# Fitting a minibinder to a DNA-binding response regulator

The surface covered by this 66-residue minibinder was a mostly helical face of a DNA-binding response regulator, where exposed hydrophobic side chains lay among polar and charged ones. All structures and binding outcomes here were computed, and none was measured in an experiment.

Target sequence: MTKIKVIIADDNSFIREGLKIILNTYDEFEVVDTVNDGQEAVDFCKKHKVDIALLDVRMPNMNGVEATKIITEQTRTRPIILTTFDDDEYILDAVKNGAKGYLLKNNVPERIRDAIKTVFNGNSIMQDVVLEKIKSNLLVKKESGTKIDAKLFTEREQDIMSLIAKGYSNKEISKQLFISEGTVANYITSILGKTGLEHRTQIAIYYITGKVD

Starting design: QTVIDLAIRMYELLIKLAYSSDGGDDDKEEFRKEMKDFRKELRKAMKENPDDEILYEMMKLVERAL

Co-folded model of the target and the binder:
């Protein structure tokens, strides 16, 4: 079986090495290199046959959005952006630059595996959570995608309220935002205190409607 | 399938390490406990599969993270 050739670009060595180990557990993939910035990814993809580039958004020298444009225009390599929940400022530019996939880094490895195969086969993929973040940014630009008064809450509190409104558990929120479940609980307590609400279900309704009922 | 499951858990812990800035010292202590517990499971798997290169690479990475 011909293996799908993958490069991994991420400036965090633990993430690079962890992704390499993950992909090496699957027979479909060959990780041909790991690099720590977008320029190195571009240079490698120009010199070698690479099928898929997994690109972090924030990297030194050249970020993943810039690298995506060059790789898409000048090579046959298909870029997939790996992003965090907090990287929304780059998401629209990545779409404009022709990335073929947009995934959160904290996905289960099977979803990363499936995305690589989907993009290798000529399709594009955007994870629903990333798409919802794009939609939320567009709604905030014209009109808030929520009816709450943003001045009352920190940015992190707003992130937690939005995830509660989507039905996420504390464990799922913990994974999405890279904080402990205890820290999630503390933010929920703060939100309840600021709003006068008694239960997390009321937070979801409050976020969507701006009202407590 | 045990090696794949261990690699999944390792990756989840590494993501927490890379991005756990909001919780302060309590989150770091919780993470350290989770990683130490994972290391114990990894040692058991390595004893059962002493020639498995993936388990060895996982242990190297875990030790660096601790």
């Amino acid at each position: 079986m011909t293996k799908i050739k993958v490069i991994i670009a991420d400036d965090n060595s633990f993430i690079r090495e962890g992704l390499k180990i993950i992909l090496n557990t699957y027979d479909e993939f060959e990780v041909v290199d790991t690099v720590n910035d977008g320029q190195e990814a571009v240079d490698f993809c120009k010199k070698h046959k690479v099928d898929i580039a997994l690109l972090d958004v924030r990297m030194p020298n050249m970020n993943g959005v810039e690298a995506t444009k060059i790789i898409t225009e000048q090579t046959r390599t298909r870029p997939i952006i790996l992003t965090t929940f907090d990287d929304d400022e780059y998401i629209l530019d990545a779409v404009k630059n022709g990335a073929k996939g947009y995934l959160l880094k904290n996905n289960v490895p099977e979803r990363i595996r499936d995305a690589i195969k989907t993009v290798f086969n000529g399709n594009s993929i955007m994870q629903d959570v990333v798409l919802e973040k794009i939609k939320s940014n567009l709604l905030v630009k014209k009109e808030s995608g929520t009816k709450i008064d943003a001045k009352l809450f920190t940015e992190r509190e707003q992130d937690i309220m939005s995830l509660i409104a989507k039905g996420y558990s504390n464990k799922e929120i913990s994974k999405q935002l890279f904080i402990s479940e205890g820290t999630v609980a503390n933010y929920i307590t703060s939100i309840l205190g600021k709003t006068g609400l008694e239960h997390r279900t009321q937070i979801a309704i409050y976020y969507i409607t701006g009202k407590v009922d | 399938q045990t090696v794949i499951d261990l690699a999944i858990r390792m990756y989840e812990l590494l993501i927490k390490l890379a991005y756990s800035s909001d919780g302060g010292d309590d989150d770091k202590e919780e993470f350290r406990k989770e990683m130490k517990d994972f290391r114990k499971e990894l040692r058991k798997a390595m004893k059962e599969n002493p020639d498995d290169e993936i388990l060895y690479e996982m242990m190297k990475l875990v030790e660096r993270a601790l």

The binder's first helix lay across target Phe14, Ile15, Ile22 and Lys105, its second reached target Ser180 and Thr183, and its third ran along target Phe14, Glu17 and Ile21. Each round began from the best design so far.

## Round 1: Y19R

Binder Tyr19 rested against target Thr84, Lys105 and Phe178, hydrogen bonding to the lysine. Y19R likely tied with the starting design on predicted binding and was not kept. The arginine only grazed target Asn106 and nearby contacts disappeared, so the contacts did not explain the tie.

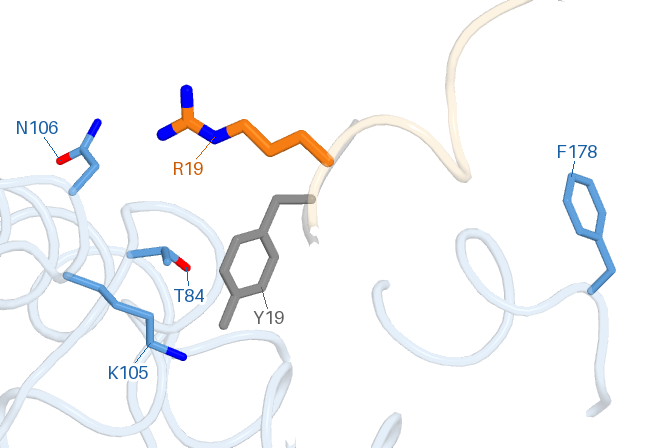
Y19R, with the old side chain in gray, the new in orange, and target Thr84, Lys105, Asn106 and Phe178 in blue. Here and below, any dashes link polar atoms that lie close in one sampled model; a bond that most other predictions lack is treated as absent in the text.

## Round 2: Y19D

Y19D replaced the same tyrosine, beside target Lys105, with a short acid. Predicted affinity held about steady, and the starting design stayed. Aspartate found no lasting partner, while binder Ile15 gained target Asn106. Both ties suggested that the ring contributed less than its contacts implied.

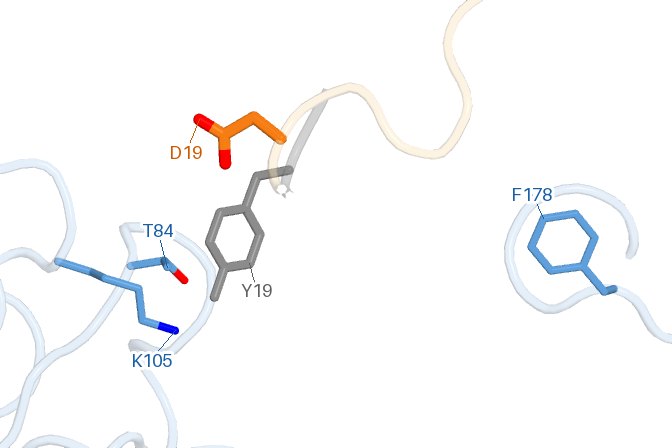
Y19D beside target Thr84, Lys105 and Phe178.

## Round 3: E12R

Binder Glu12 formed a salt bridge with target Lys175, and E12R reversed its charge. Predicted affinity improved, and the substitution was carried forward. Arginine merely brushed target Val108, and contacts were lost elsewhere, leaving no evident structural reason for the gain.

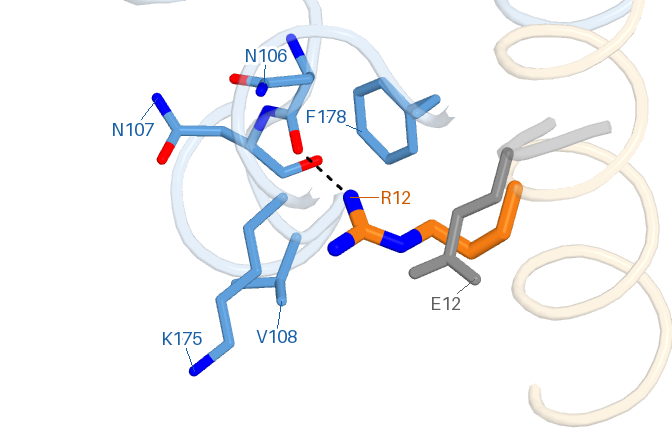
E12R among target Asn106, Asn107, Val108, Lys175 and Phe178.

## Round 4: A7F, R12Y, I15V

Binder Ala7 lay lightly against target Ile21, Ile22 and Thr25, binder Arg12 skimmed target Val108, and binder Ile15 nestled against target Ile15, Lys105 and Phe178. Together, A7F, R12Y and I15V hurt predicted binding badly and were dropped. The variant could not be placed reliably. Phenylalanine may have crowded a space suited to alanine, but no substitution was isolated.

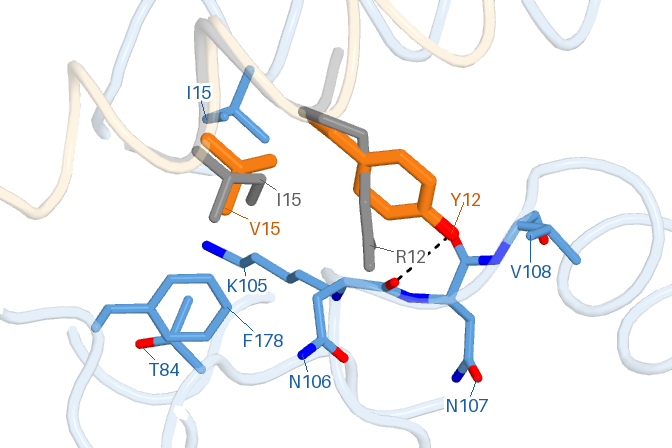
I15V and R12Y near target Ile15, Lys105, Val108 and Phe178.

## Round 5: R12K, L14R, D27S

Binder Arg12 bordered target Val108, binder Leu14 leaned on target Phe14, and binder Asp27 hydrogen bonded to target Ser180 and Thr183. R12K, L14R and D27S lost heavily on predicted binding and were discarded. No dependable complex emerged. Possible causes included a charge beside the aromatic ring and serine's shorter reach.

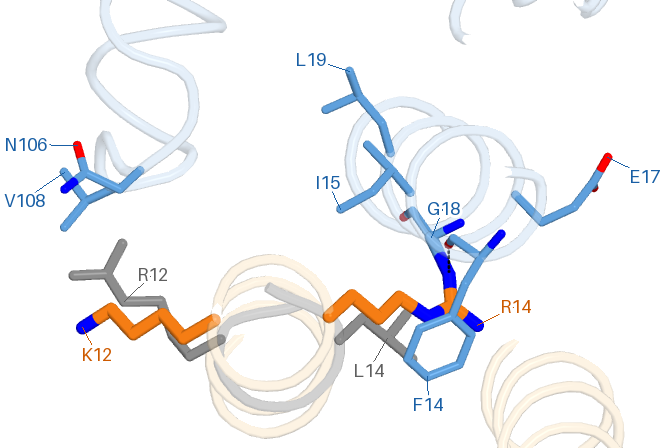
L14R and R12K near target Phe14, Ile15, Asn106 and Val108.

## Round 6: I4N, I8V, I15L

Binder Ile4 scarcely reached target Thr25 and Tyr26, binder Ile8 met target Pro109, and binder Ile15 sat against target Ile15, Lys105 and Phe178. With I4N, I8V and I15L, modelled binding surpassed that of the best design so far, and all were kept.

Binder Asn4 hydrogen bonded to target Thr25 and Tyr26, valine retained the proline contact, and leucine added target Asn106. Binder Ala7 also settled against target Ile22. An amide plausibly suited that polar edge better than isoleucine, though the credit belonged to the set.

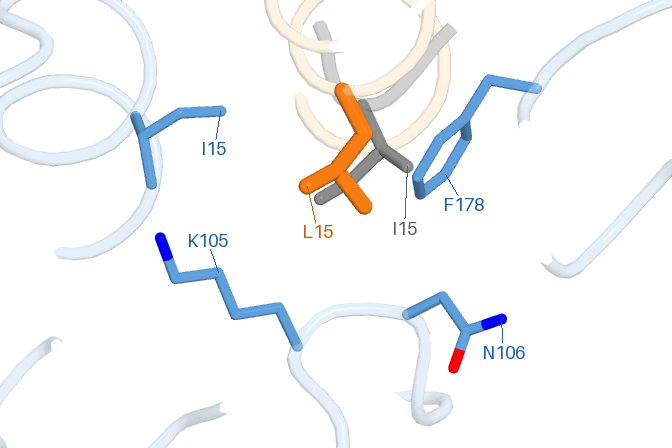
I15L against target Ile15, Lys105, Asn106 and Phe178.

## Round 7: Y11Q, D27T, M58V

Binder Tyr11 covered target Gly18, Leu19 and Ile22 and hydrogen bonded to the backbone of target Lys105. Binder Asp27 bonded to target Ser180 and Thr183, and binder Met58 touched target Ile21. With Y11Q, D27T and M58V, predicted affinity fell sharply, and none was kept.

Glutamine bonded to the backbone of target Ile15 but gave up target Leu19, threonine had no stable partner, and valine hardly reached target Ile21. Thinner packing and lost hydrogen bonds may have added up.

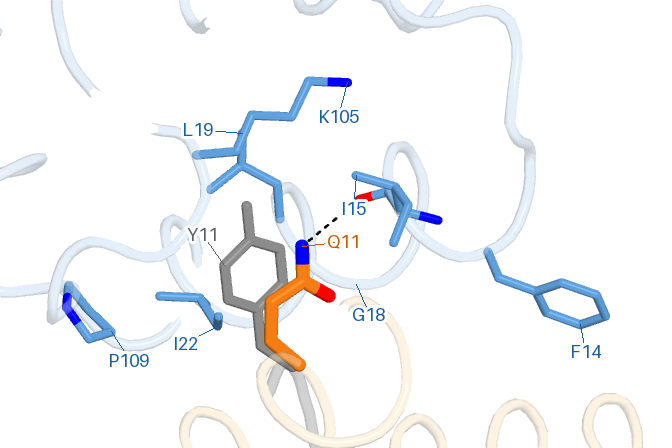
Y11Q among target Ile15, Gly18, Leu19, Ile22 and Lys105.

## Round 8: L14F, L61R, R64H

Binder Leu14, Leu61 and Arg64 surrounded target Phe14. The latter two also met target Glu17, the arginine through a salt bridge alongside its hydrogen bond to target Ser13. L14F, L61R and R64H were roughly neutral for predicted binding and were not adopted. Both new rings touched target Phe14, while binder Arg61 took over the salt bridge, perhaps offsetting the losses at position 64.

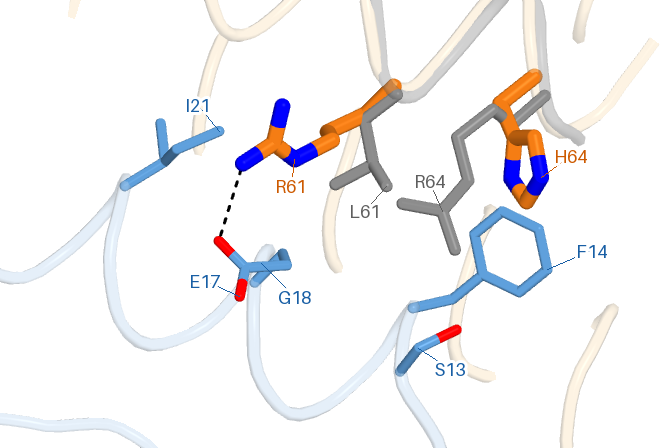
L61R and R64H beside target Ser13, Phe14, Glu17 and Ile21.

## Round 9: L14I

L14I reshaped the binder leucine lying against target Phe14. It likely tied on predicted binding, so leucine stayed. Isoleucine held that contact and added target Ile15, while packing elsewhere shifted. The site seemed to accept differently shaped hydrophobic side chains.

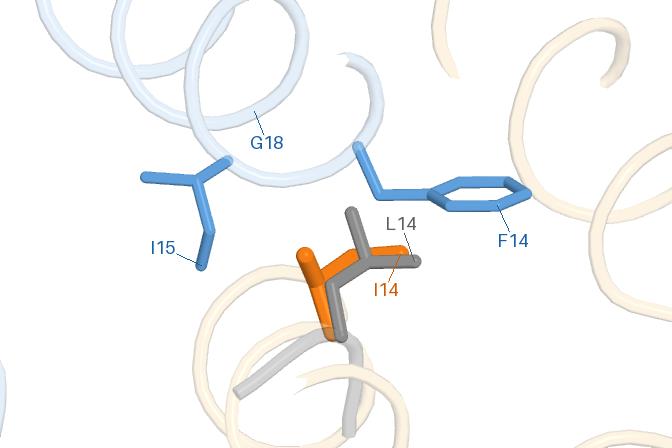
L14I beside target Phe14, Ile15 and Gly18.

## Round 10: L17P, A18G, D22E

Binder Leu17 and Ala18 touched target Phe14 and Ile15 respectively, and the backbone of binder Asp22 hydrogen bonded to target Tyr187. With L17P, A18G and D22E, modelled binding was far weaker, and the set was rejected. None of the new residues held a contact, and binder Tyr19 left target Thr84 and Lys105. Adjacent proline and glycine, both poor helix formers, probably disturbed the first helix.

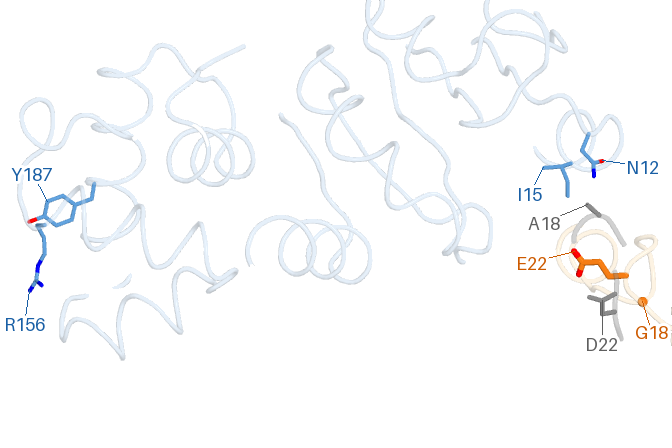
D22E and A18G near target Asn12, Ile15, Arg156 and Tyr187.

## Round 11: M10R, L17I, A65Q

Binder Met10 lay on target Ile21, while binder Leu17 and Ala65 flanked target Phe14. With M10R, L17I and A65Q, predicted affinity dropped steeply, and the variant was abandoned. Its position on the target was uncertain. Arginine and glutamine may have been too polar for these hydrophobic partners.

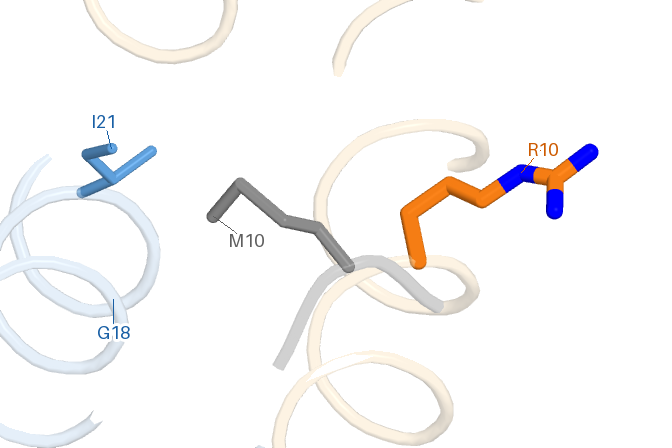
M10R near target Gly18 and Ile21.

## Round 12: V3N, G23I, A65M

Binder Val3 grazed target Thr25, the binder's loop residue Gly23 skimmed target Ile179 and Thr183, and binder Ala65 met target Phe14. V3N, G23I and A65M hurt predicted binding and were dropped. The contacts changed too little to explain this, although the loop may have needed glycine's flexibility.

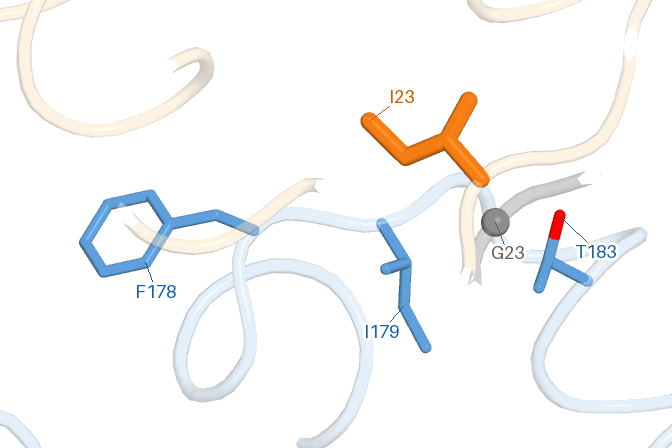
G23I near target Phe178, Ile179 and Thr183.

## Round 13: V8A, Y19F, S20R

Binder Val8 touched target Pro109, binder Tyr19 lay against target Thr84, Lys105 and Phe178, and binder Ser20 brushed that same phenylalanine. V8A, Y19F and S20R likely tied on predicted binding and were not retained. Alanine and phenylalanine preserved the packing, while arginine found no lasting partner. Position 19 exchanged its hydrogen bond to target Lys105 for a backbone bond to target Arg156, suggesting that the hydroxyl was dispensable.

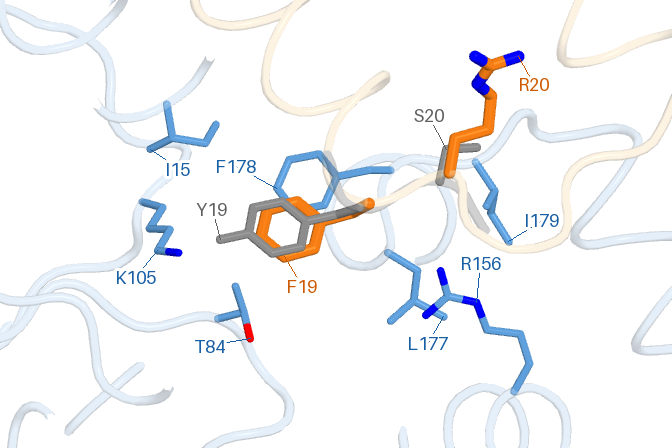
Y19F and S20R near target Thr84, Lys105, Arg156 and Phe178.

## Round 14: L15D, L17F, E57D

Binder Leu15 fitted among target Ile15, Lys105, Asn106 and Phe178, while binder Leu17 and Glu57 met target Phe14 and Ile21 respectively. With L15D, L17F and E57D, modelled binding was weaker, and none was kept. Position 57 held its contact, but position 15 became marginal, position 17 disengaged, and binder Tyr19 lost target Lys105. A short acid was probably a poor replacement for leucine's hydrophobic bulk.

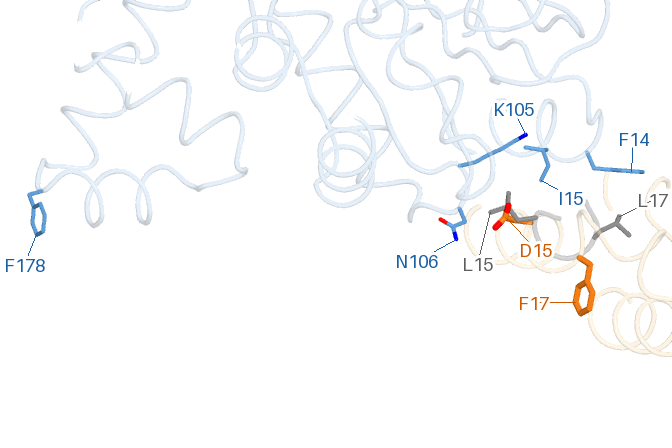
L15D and L17F near target Phe14, Ile15, Lys105 and Phe178.

## Round 15: D25E, E57A, V62S

Binder Glu57 rested on target Ile21, whereas binder Asp25 and Val62 had no consistent target partners. With D25E, E57A and V62S, predicted affinity improved, and all were carried forward. Alanine still touched target Ile21 and the others remained unengaged, so the contacts left the gain unexplained. Alanine's preference for helices was one possible factor.

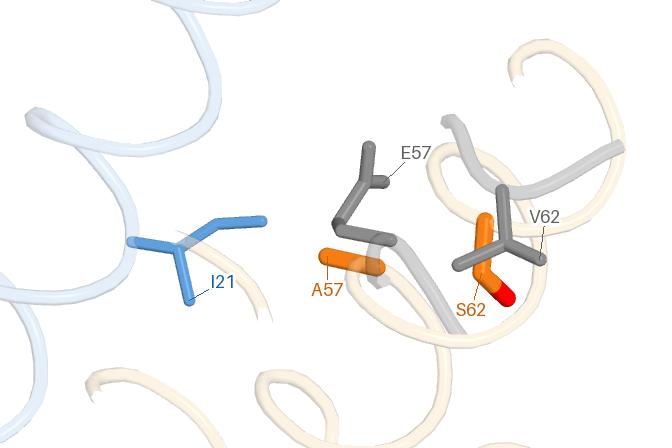
E57A and V62S with target Ile21.

## Round 16: L15S, L17Y, A57I

Binder Leu15 contacted target Ile15, Lys105 and Phe178, while binder Leu17 and Ala57 touched target Phe14 and Ile21 respectively. L15S, L17Y and A57I hurt predicted binding and were discarded. The new isoleucine kept its partner, but serine only grazed target Ile15, tyrosine made no lasting contact, and binder Met10 and Tyr19 lost packing. As in round 14, a small polar residue at 15 combined with an aromatic at 17 seemed to loosen the first helix's fit.

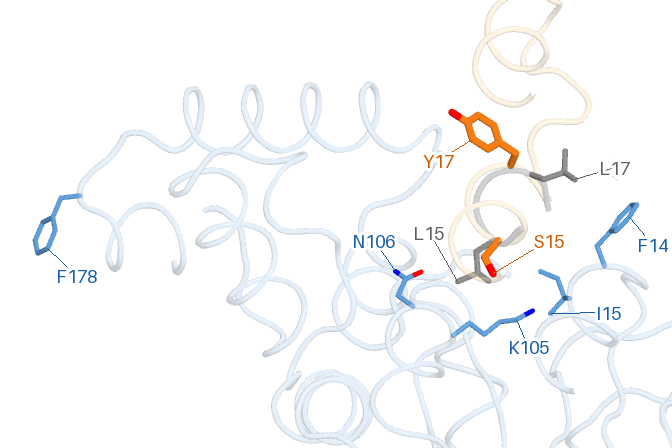
L15S and L17Y near target Phe14, Ile15, Lys105 and Phe178.

## Round 17: N4M, Y11F, R64H

Binder Asn4 hydrogen bonded to target Thr25 and Tyr26, binder Tyr11 spanned target Gly18, Leu19, Ile22, Val108 and Pro109, and binder Arg64 engaged target Ser13, Phe14 and Glu17. N4M, Y11F and R64H lost by a wide margin on predicted binding and were rejected.

Each new side chain still touched the target, but the polar bonds at positions 4 and 64 vanished, as did a salt bridge between binder Arg12 and target Glu110. Packing apparently could not replace them. R64H had been tolerated in round 8, but there binder Arg61 supplied another salt bridge.

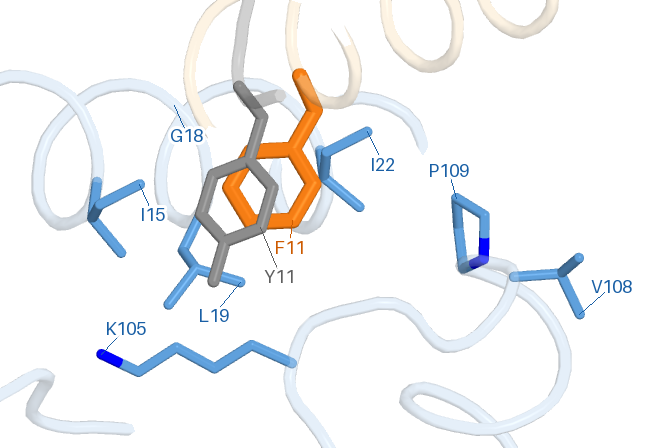
Y11F among target Ile15, Gly18, Leu19, Ile22, Val108 and Pro109.

## Round 18: Y11Q, L15K, Y19K

Binder Tyr11, Leu15 and Tyr19 formed a ridge running from target Leu19 and Ile22 to Lys105 and Phe178. With Y11Q, L15K and Y19K, modelled binding was far poorer, and none was adopted. No reliable bound arrangement was found. Removing hydrophobic surface while adding positive charge near target Lys105 was a plausible cause.

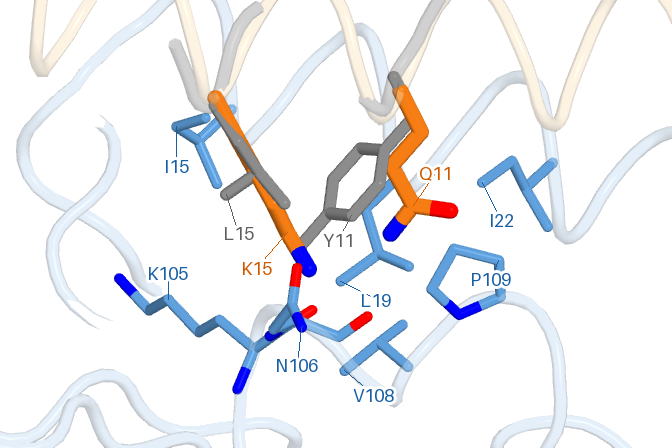
Y11Q and L15K laid onto the earlier design's pose, near target Ile15, Leu19, Ile22 and Lys105.

## The resulting design and the target's preferences

The overall best design came from round 15 and carried I4N, I8V, E12R, I15L, D25E, E57A and V62S. It was predicted to bind far better than the starting design, with a confidently modelled interface.

Final design: QTVNDLAVRMYRLLLKLAYSSDGGEDDKEEFRKEMKDFRKELRKAMKENPDDEILYAMMKLSERAL

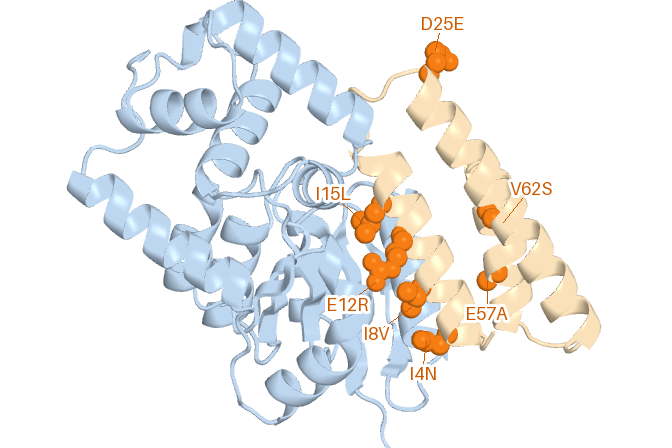
The final complex, with the target in pale blue, the binder in pale orange and side chains that differ from the start as orange spheres.

The predictions favored a hydrophobic center on the binder's first helix: tyrosine at 11 over target Gly18, Leu19 and Ile22, and leucine at 15 against target Ile15, Lys105 and Phe178. Binder Leu14, Leu17, Leu61 and Ala65 enclosed target Phe14, while binder Met10, Ala57 and Met58 covered target Ile21.

Around that center, they favored polar partners: asparagine at 4 for target Thr25 and Tyr26, arginine at 12 near target Glu110, aspartate at 27 for target Ser180 and Thr183, and an arginine within reach of target Glu17. Binder position 19 tolerated very different residues, and position 14 accepted other hydrophobic ones.

The predictions argued against smaller or polar residues at binder position 15, replacing binder Tyr11 or Leu17, charges at 10 or 14, extra bulk at 7, 23 or 65, and proline or glycine within the first helix. These warnings came from combined substitutions, so each was less certain for a single position than for its set.